# Fitting a helical minibinder to monooxygenase YcnE

The starting design was a 68-residue minibinder that laid its second helix against the monooxygenase YcnE from Morganellaceae. All structures and outcomes described here came from computation, with nothing measured at the bench.

Target sequence: MSEIRIVATVIAKDNEVDFVKAATKSIVEPSNKDEGCLQYELHQDNANPNIFIFFEIWKDQKSLDKHNGTQHLKDFIEKIEDKIDSLDVKLISKIA

Starting binder sequence: SEEEERELEEIREELKKLAREGGGPLYLEYMLVILAEEKGVSVEAARKVLEEVREEVEEEKEEAAAAQ

At the beginning of that helix, binder Pro25 rested on target Glu81, and binder Leu26 sat among the target's Ile77, Ile80, Glu81 and Leu87. The binder's Tyr27, Tyr30 and Met31 gathered around target Asn68. Further along, its Val33, Ile34, Glu37 and Glu38 met the target's Val89, Leu64, Leu91 and Gln61, respectively. The site thus combined helices with a strand, which carried Leu87 through Leu91.

Each variant was made from the best design so far, the incumbent, and compared with it.

## The middle of the helix and the preceding loop

The Y30K/I34L variant ranked far lower than the starting design. Binder Tyr30 had hydrogen-bonded to target Asn68 while lying against Leu73, Ile77, Leu87 and Val89. Lysine kept the bond but none of the packing, and leucine at position 34 exchanged target Leu64 for Leu91. Uncovering the hydrophobic patch was a plausible cost, although either replacement could have contributed.

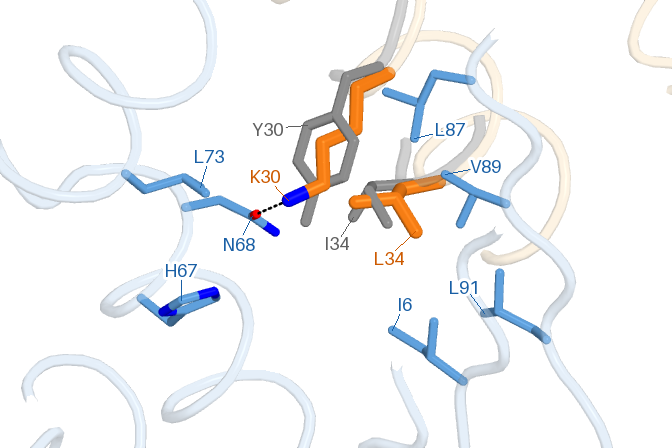
Y30K/I34L near target Asn68, Leu73, Leu87, Val89 and Leu91, with old side chains gray, new ones orange and target residues blue. These views use one predicted model apiece and draw its polar contacts as dashes; some don't hold up in repeat predictions, and the text doesn't count them.

Y30W/V33L ranked lower. Tryptophan preserved the bond to target Asn68 and reached Ala8, but no longer packed against Asn68 or Val89. Binder Leu33 added target Leu87, and binder Glu38 gained a hydrogen bond to Gln61. These exchanges did not clearly explain the decline.

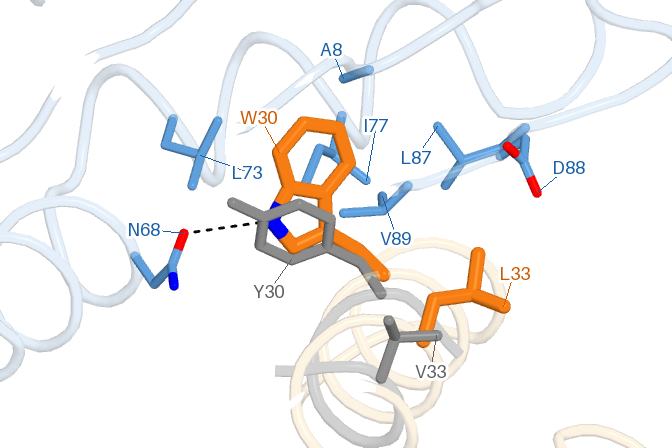
Y30W/V33L beside target Ala8, Asn68, Leu73, Ile77, Leu87 and Val89.

With G24H/M31H, the design ranked far lower. Binder Gly24, in the loop, had only grazed target Glu81, while Met31 had leaned on target Asn68. The variant could not be placed reliably, so its contacts could not be interpreted. Histidine may have suited either position poorly.

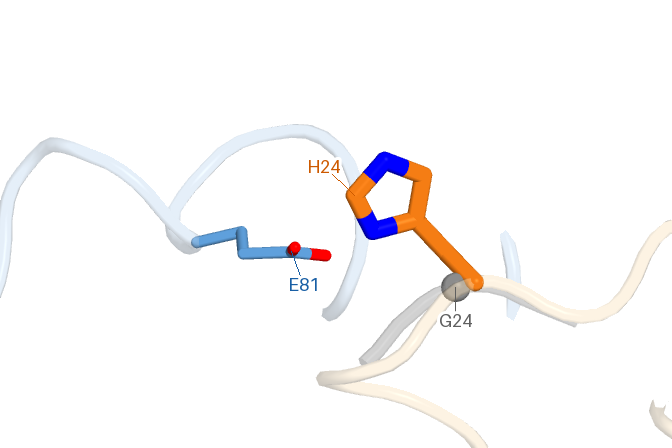
G24H near target Glu81, with the variant superimposed on the earlier design's pose.

## Along the target's strand

E37Q/E38L ranked higher and became the incumbent. Binder Glu37 had simply rested on target Leu91; glutamine kept that contact and hydrogen-bonded to the backbone of Val89 and Leu91. Unlike a carboxylate, an amide can both donate and accept hydrogen bonds, which suits an exposed strand edge.

Binder Glu38 had held a negative charge near target Asp65. Leucine removed it, stayed against Gln61 and reached Leu91, while binder Ile34 picked up target Val89. Both backbone bonding and relief of repulsion probably helped, but their shares were not separated.

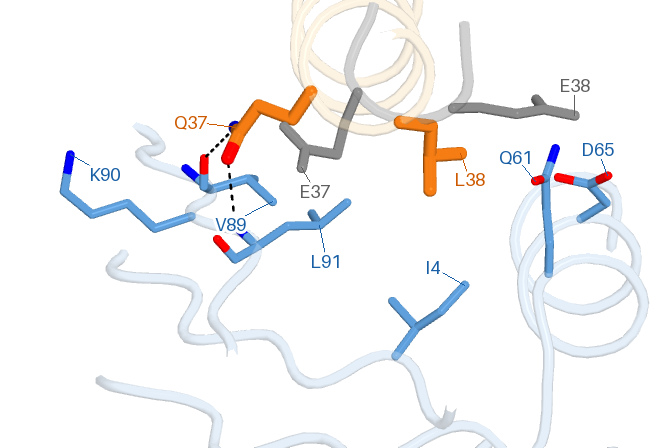
E37Q/E38L with target Gln61, Asp65, Val89, Lys90 and Leu91.

M31Y/L38P ranked far lower than this new incumbent. Binder Met31 had touched target Asn68, and Leu38 had touched target Gln61 and Leu91, but no dependable arrangement emerged for the variant. Proline lacks the backbone hydrogen that a helix uses for bonding, making it a reasonable suspect, though the tyrosine may also have mattered.

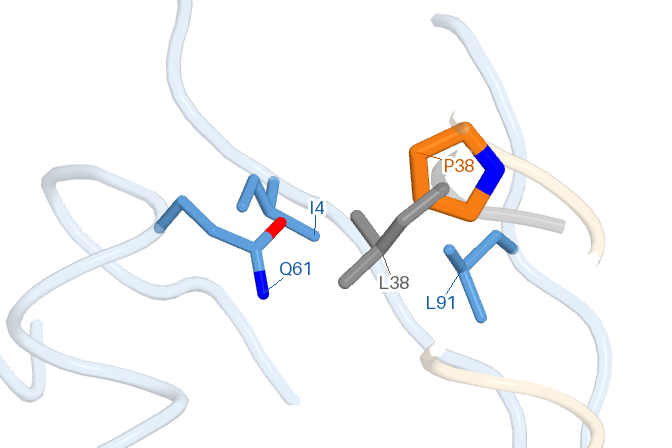
L38P near target Ile4, Gln61 and Leu91.

The L26Y/Q37W pair also ranked far lower. In the incumbent, binder Leu26 contacted the target's Ile77, Ile80, Glu81, Ile84 and Leu87. Tyrosine lost Ile77 and Ile80, gaining Ser86 and a bond from its own backbone to Glu81. Binder Trp37 still touched target Leu91 but made no bonds to the strand, and the binder's Tyr30, Ile34 and Leu38 all lost some strand packing. The bulky rings seemed to disturb the fit along the helix.

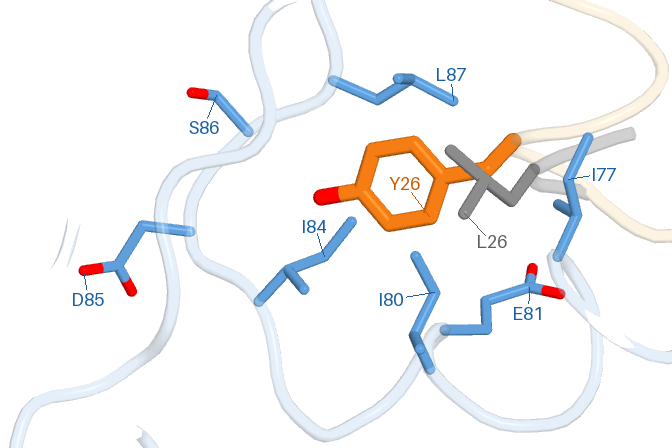
L26Y among target Ile77, Ile80, Glu81, Ile84, Ser86 and Leu87.

G23L/V33Q ranked higher, and both replacements were carried forward alongside E37Q/E38L. Binder Gly23 had made no lasting contact, whereas leucine lay against target Lys74, whose long side chain offers some nonpolar surface. At binder position 33, valine's packing on target Val89 gave way to glutamine's hydrogen bonds with the backbone of Leu87 and Val89. Gln33 and Gln37 now stood a helical turn apart, facing the same strand. This extended bonding was a likely benefit, though the loop contact could have shared the credit.

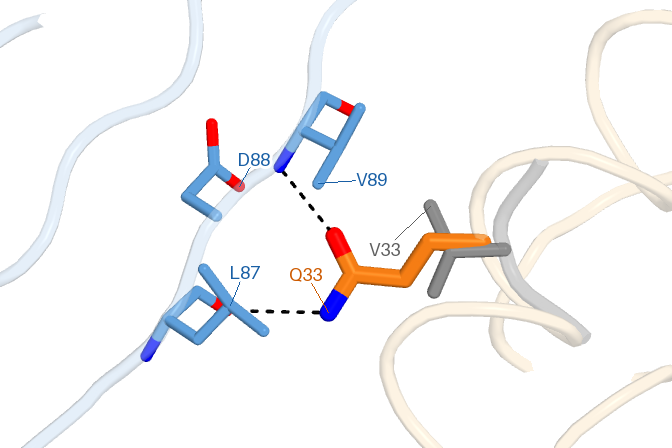
V33Q alongside target Leu87, Asp88 and Val89.

## The hydrophobic patch around the target's Ile77

L26Y/Y30L ranked lower than the updated incumbent. Binder Tyr26 again lost target Ile77 and Ile80, while forming hydrogen bonds with Glu81 and the backbone of Asp85. Binder Leu30 touched only target Leu87 and could not bond to Asn68. The new interactions, including binder Gln33 against target Asp88, apparently failed to make up for the thinner coverage of the target's helices.

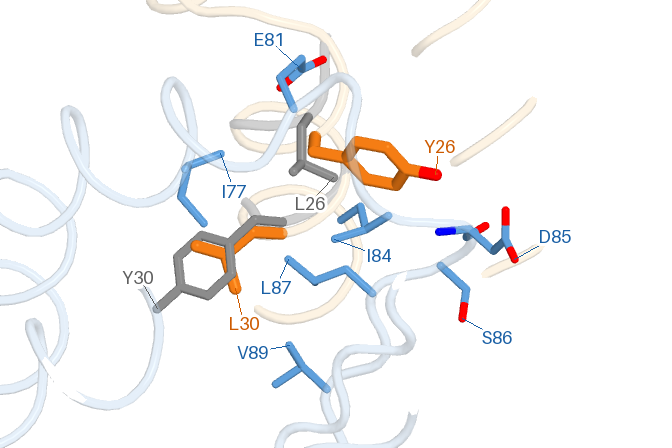
L26Y/Y30L with target Ile77, Glu81, Ile84, Asp85 and Leu87.

A lower rank also followed L26F/Y30F. Binder Phe30 reproduced the tyrosine's packing but, lacking a hydroxyl, lost the bond to target Asn68. Binder Phe26 missed target Ile80, and Pro25 came away from target Glu81. The missing bond, a poorer fit for the ring at position 26, or both could account for the result.

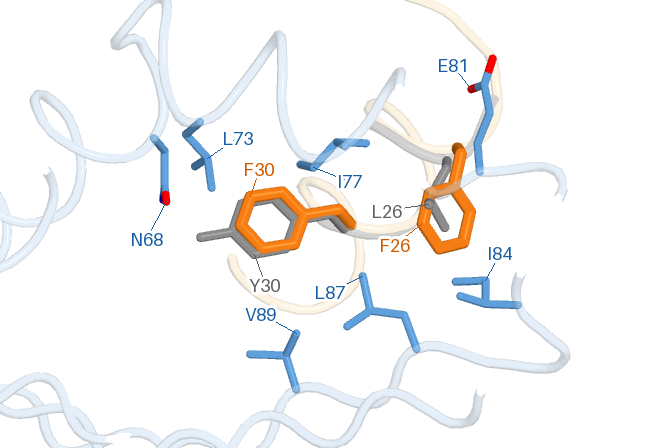
L26F/Y30F amid target Asn68, Leu73, Ile77, Glu81, Ile84 and Leu87.

Y27P/M31L ranked lower. Binder Tyr27 had bonded to the backbone of target Asn68 and covered Lys74 and Ile77; proline retained only Ile77. Binder Leu31 touched Asn68 as methionine had, but the binder's Leu23 and Pro25 lost their packing. The losses clustered around the proline, suggesting that it altered how the start of the helix sat.

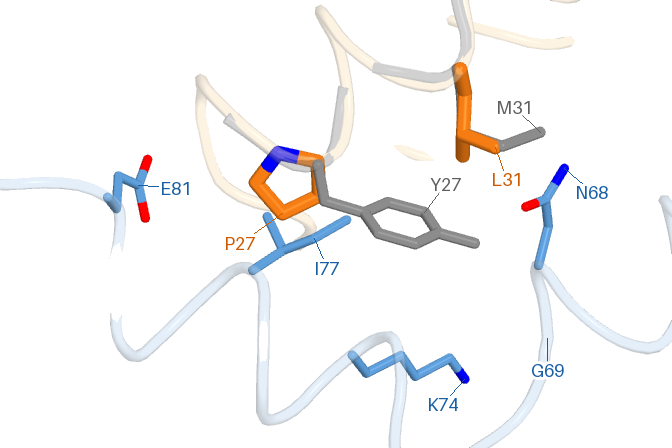
Y27P/M31L near target Asn68, Gly69, Lys74 and Ile77.

P25K/Y30R ranked about level with the incumbent and was not kept. Binder Lys25 traded proline's packing on target Glu81 for a hydrogen bond made through its own backbone. Binder Arg30 held the bond to target Asn68 and still lay against Leu73 and Leu87, while binder Tyr27 gained packing on Asn68. Position 30 could therefore accept a positive charge, at least in this pairing. Arginine may have sufficed because it combined the bond with some hydrophobic contact, which lysine there had lacked.

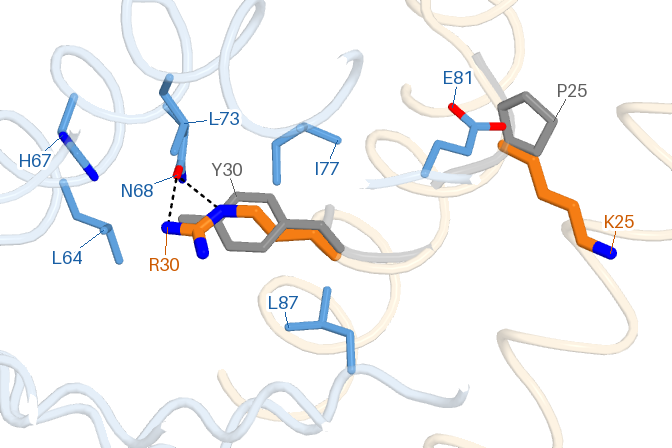
P25K/Y30R with target Asn68, Leu73, Ile77, Glu81 and Leu87.

## The ends of the interface and the surface beyond

L23A/P25K left the ranking essentially unchanged, and the incumbent stayed. Binder Ala23 gave up the contact with target Lys74, and Lys25 only brushed target Glu81. These peripheral contacts appeared dispensable, which pointed to Gln33 as the likelier source of the gain from G23L/V33Q.

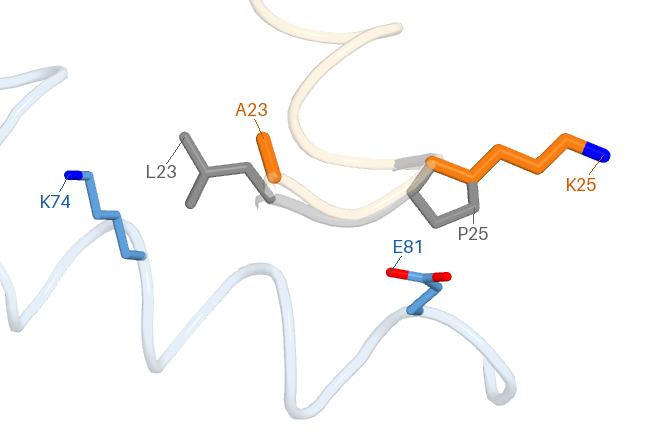
L23A/P25K beside target Lys74 and Glu81.

Y27E/L38R ranked lower. Binder Glu27 formed a salt bridge with target Lys74, and binder Arg38 formed another with target Asp65. In exchange, the bond to the backbone of target Asn68 disappeared, as did packing on Lys74 and Leu91. Surface salt bridges compete with water, and these probably repaid too little of what was lost.

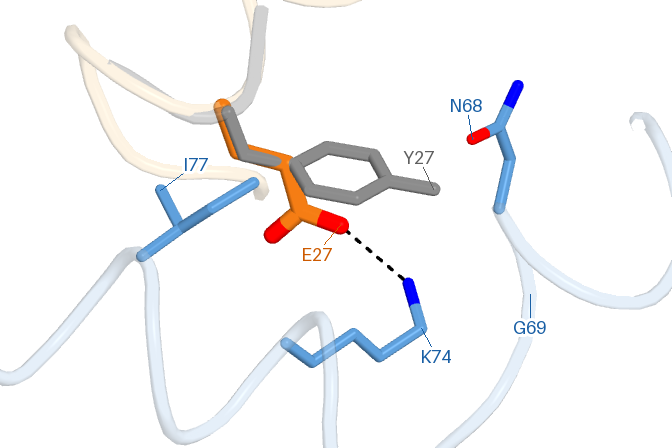
Y27E near target Asn68, Gly69, Lys74 and Ile77.

The L26N/Q37N variant came out lower as well. Binder Asn26 hydrogen-bonded to target Glu81 but abandoned Ile77, Ile80, Ile84 and Leu87. Binder Asn37, a methylene shorter than glutamine, kept the backbone bond to target Leu91 but lost the bond to Val89 and the incumbent's contact with Lys90. Binder Gln33 gained some packing on the strand, yet lost hydrophobic contact and shorter reach plausibly outweighed it.

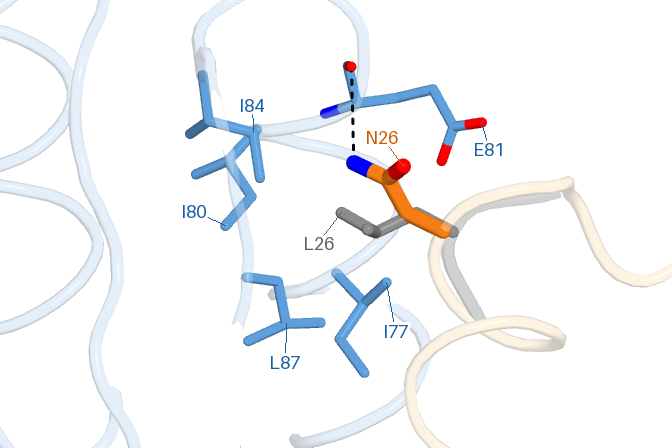
L26N among target Ile77, Ile80, Glu81, Ile84 and Leu87.

E58R/A66E made no appreciable difference to the rank and was not retained. Both positions lay in the binder's third helix and had no persistent contact with the target before or after, which probably explained their tolerance of altered charge.

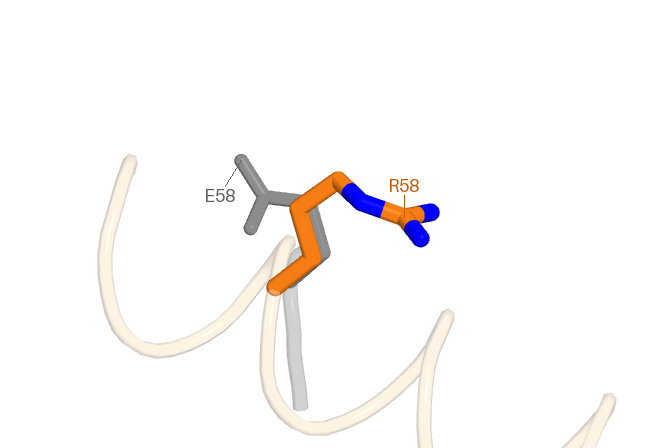
E58R in the binder, with no target residue near enough to be drawn.

G24R/L38Y ranked on a par with the incumbent, which remained in place. Where binder Gly24 had scarcely reached the target, arginine lay against Glu78 and formed a salt bridge with Glu81. Binder Tyr38 kept target Gln61 and Leu91, added Leu64 and hydrogen-bonded to Asp65. Both positions had room for larger side chains, but the contacts did not explain why no gain followed.

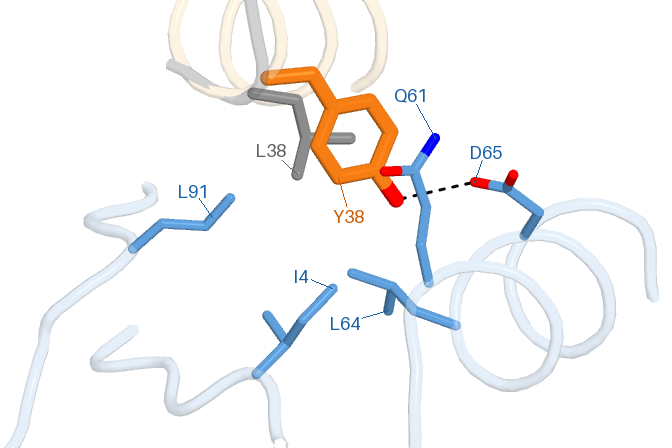
L38Y with target Gln61, Leu64, Asp65 and Leu91.

L26F/I34L ranked far lower. Binder Phe26 kept target Glu81 and Ile84 but lost Ile77, Ile80 and Leu87, and binder Pro25 slipped off Glu81. Binder Ile34 had rested on target Val89 in the incumbent, whereas leucine met Leu64 and Leu91. Both variants containing I34L thus fell steeply, suggesting that side-chain shape mattered there, although each also lost hydrophobic packing at another position.

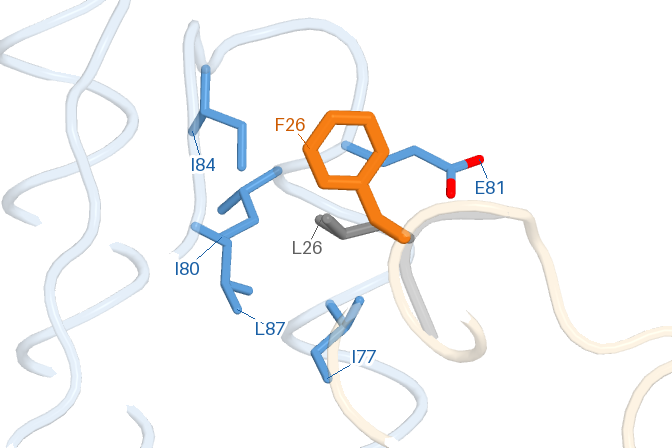
L26F beside target Ile77, Ile80, Glu81, Ile84 and Leu87.

## The interface as a whole

The best design carried G23L/V33Q/E37Q/E38L. It ranked far higher than the starting design, and its interface was predicted with confidence.

Final binder sequence: SEEEERELEEIREELKKLAREGLGPLYLEYMLQILAQLKGVSVEAARKVLEEVREEVEEEKEEAAAAQ

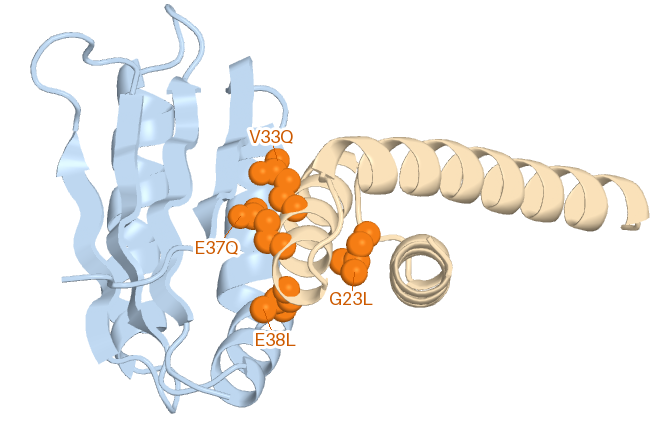
The final complex, with the target pale blue, the binder pale orange and the side chains of G23L/V33Q/E37Q/E38L as orange spheres.

Because replacements came in pairs, the preferences of individual positions remained inferences. The predictions favored a helix that covered the target's hydrophobic patch and hydrogen-bonded to its strand. Over the patch, they preferred leucine at binder position 26, reaching target Ile77 and Ile80, and side chains at 27 and 30 that combined packing with a bond to target Asn68. Tyrosine served at both, with arginine a possible alternative at 30.

Along the strand, they favored glutamines at binder positions 33 and 37, long enough to bond to the backbone of target Leu87, Val89 and Leu91, with isoleucine retained at 34. Binder position 38 suited an uncharged residue, leucine or tyrosine, able to pack on target Gln61 and Leu91. Binder positions 23, 25, 58 and 66 appeared more permissive.

The predictions disfavored variants with aromatic or small polar residues at binder position 26, lysine or leucine at 30, leucine at 34, tryptophan or asparagine at 37, proline at 27 or 38, or histidines at 24 and 31 together. They also argued against buying surface salt bridges at the price of existing packing and backbone hydrogen bonds.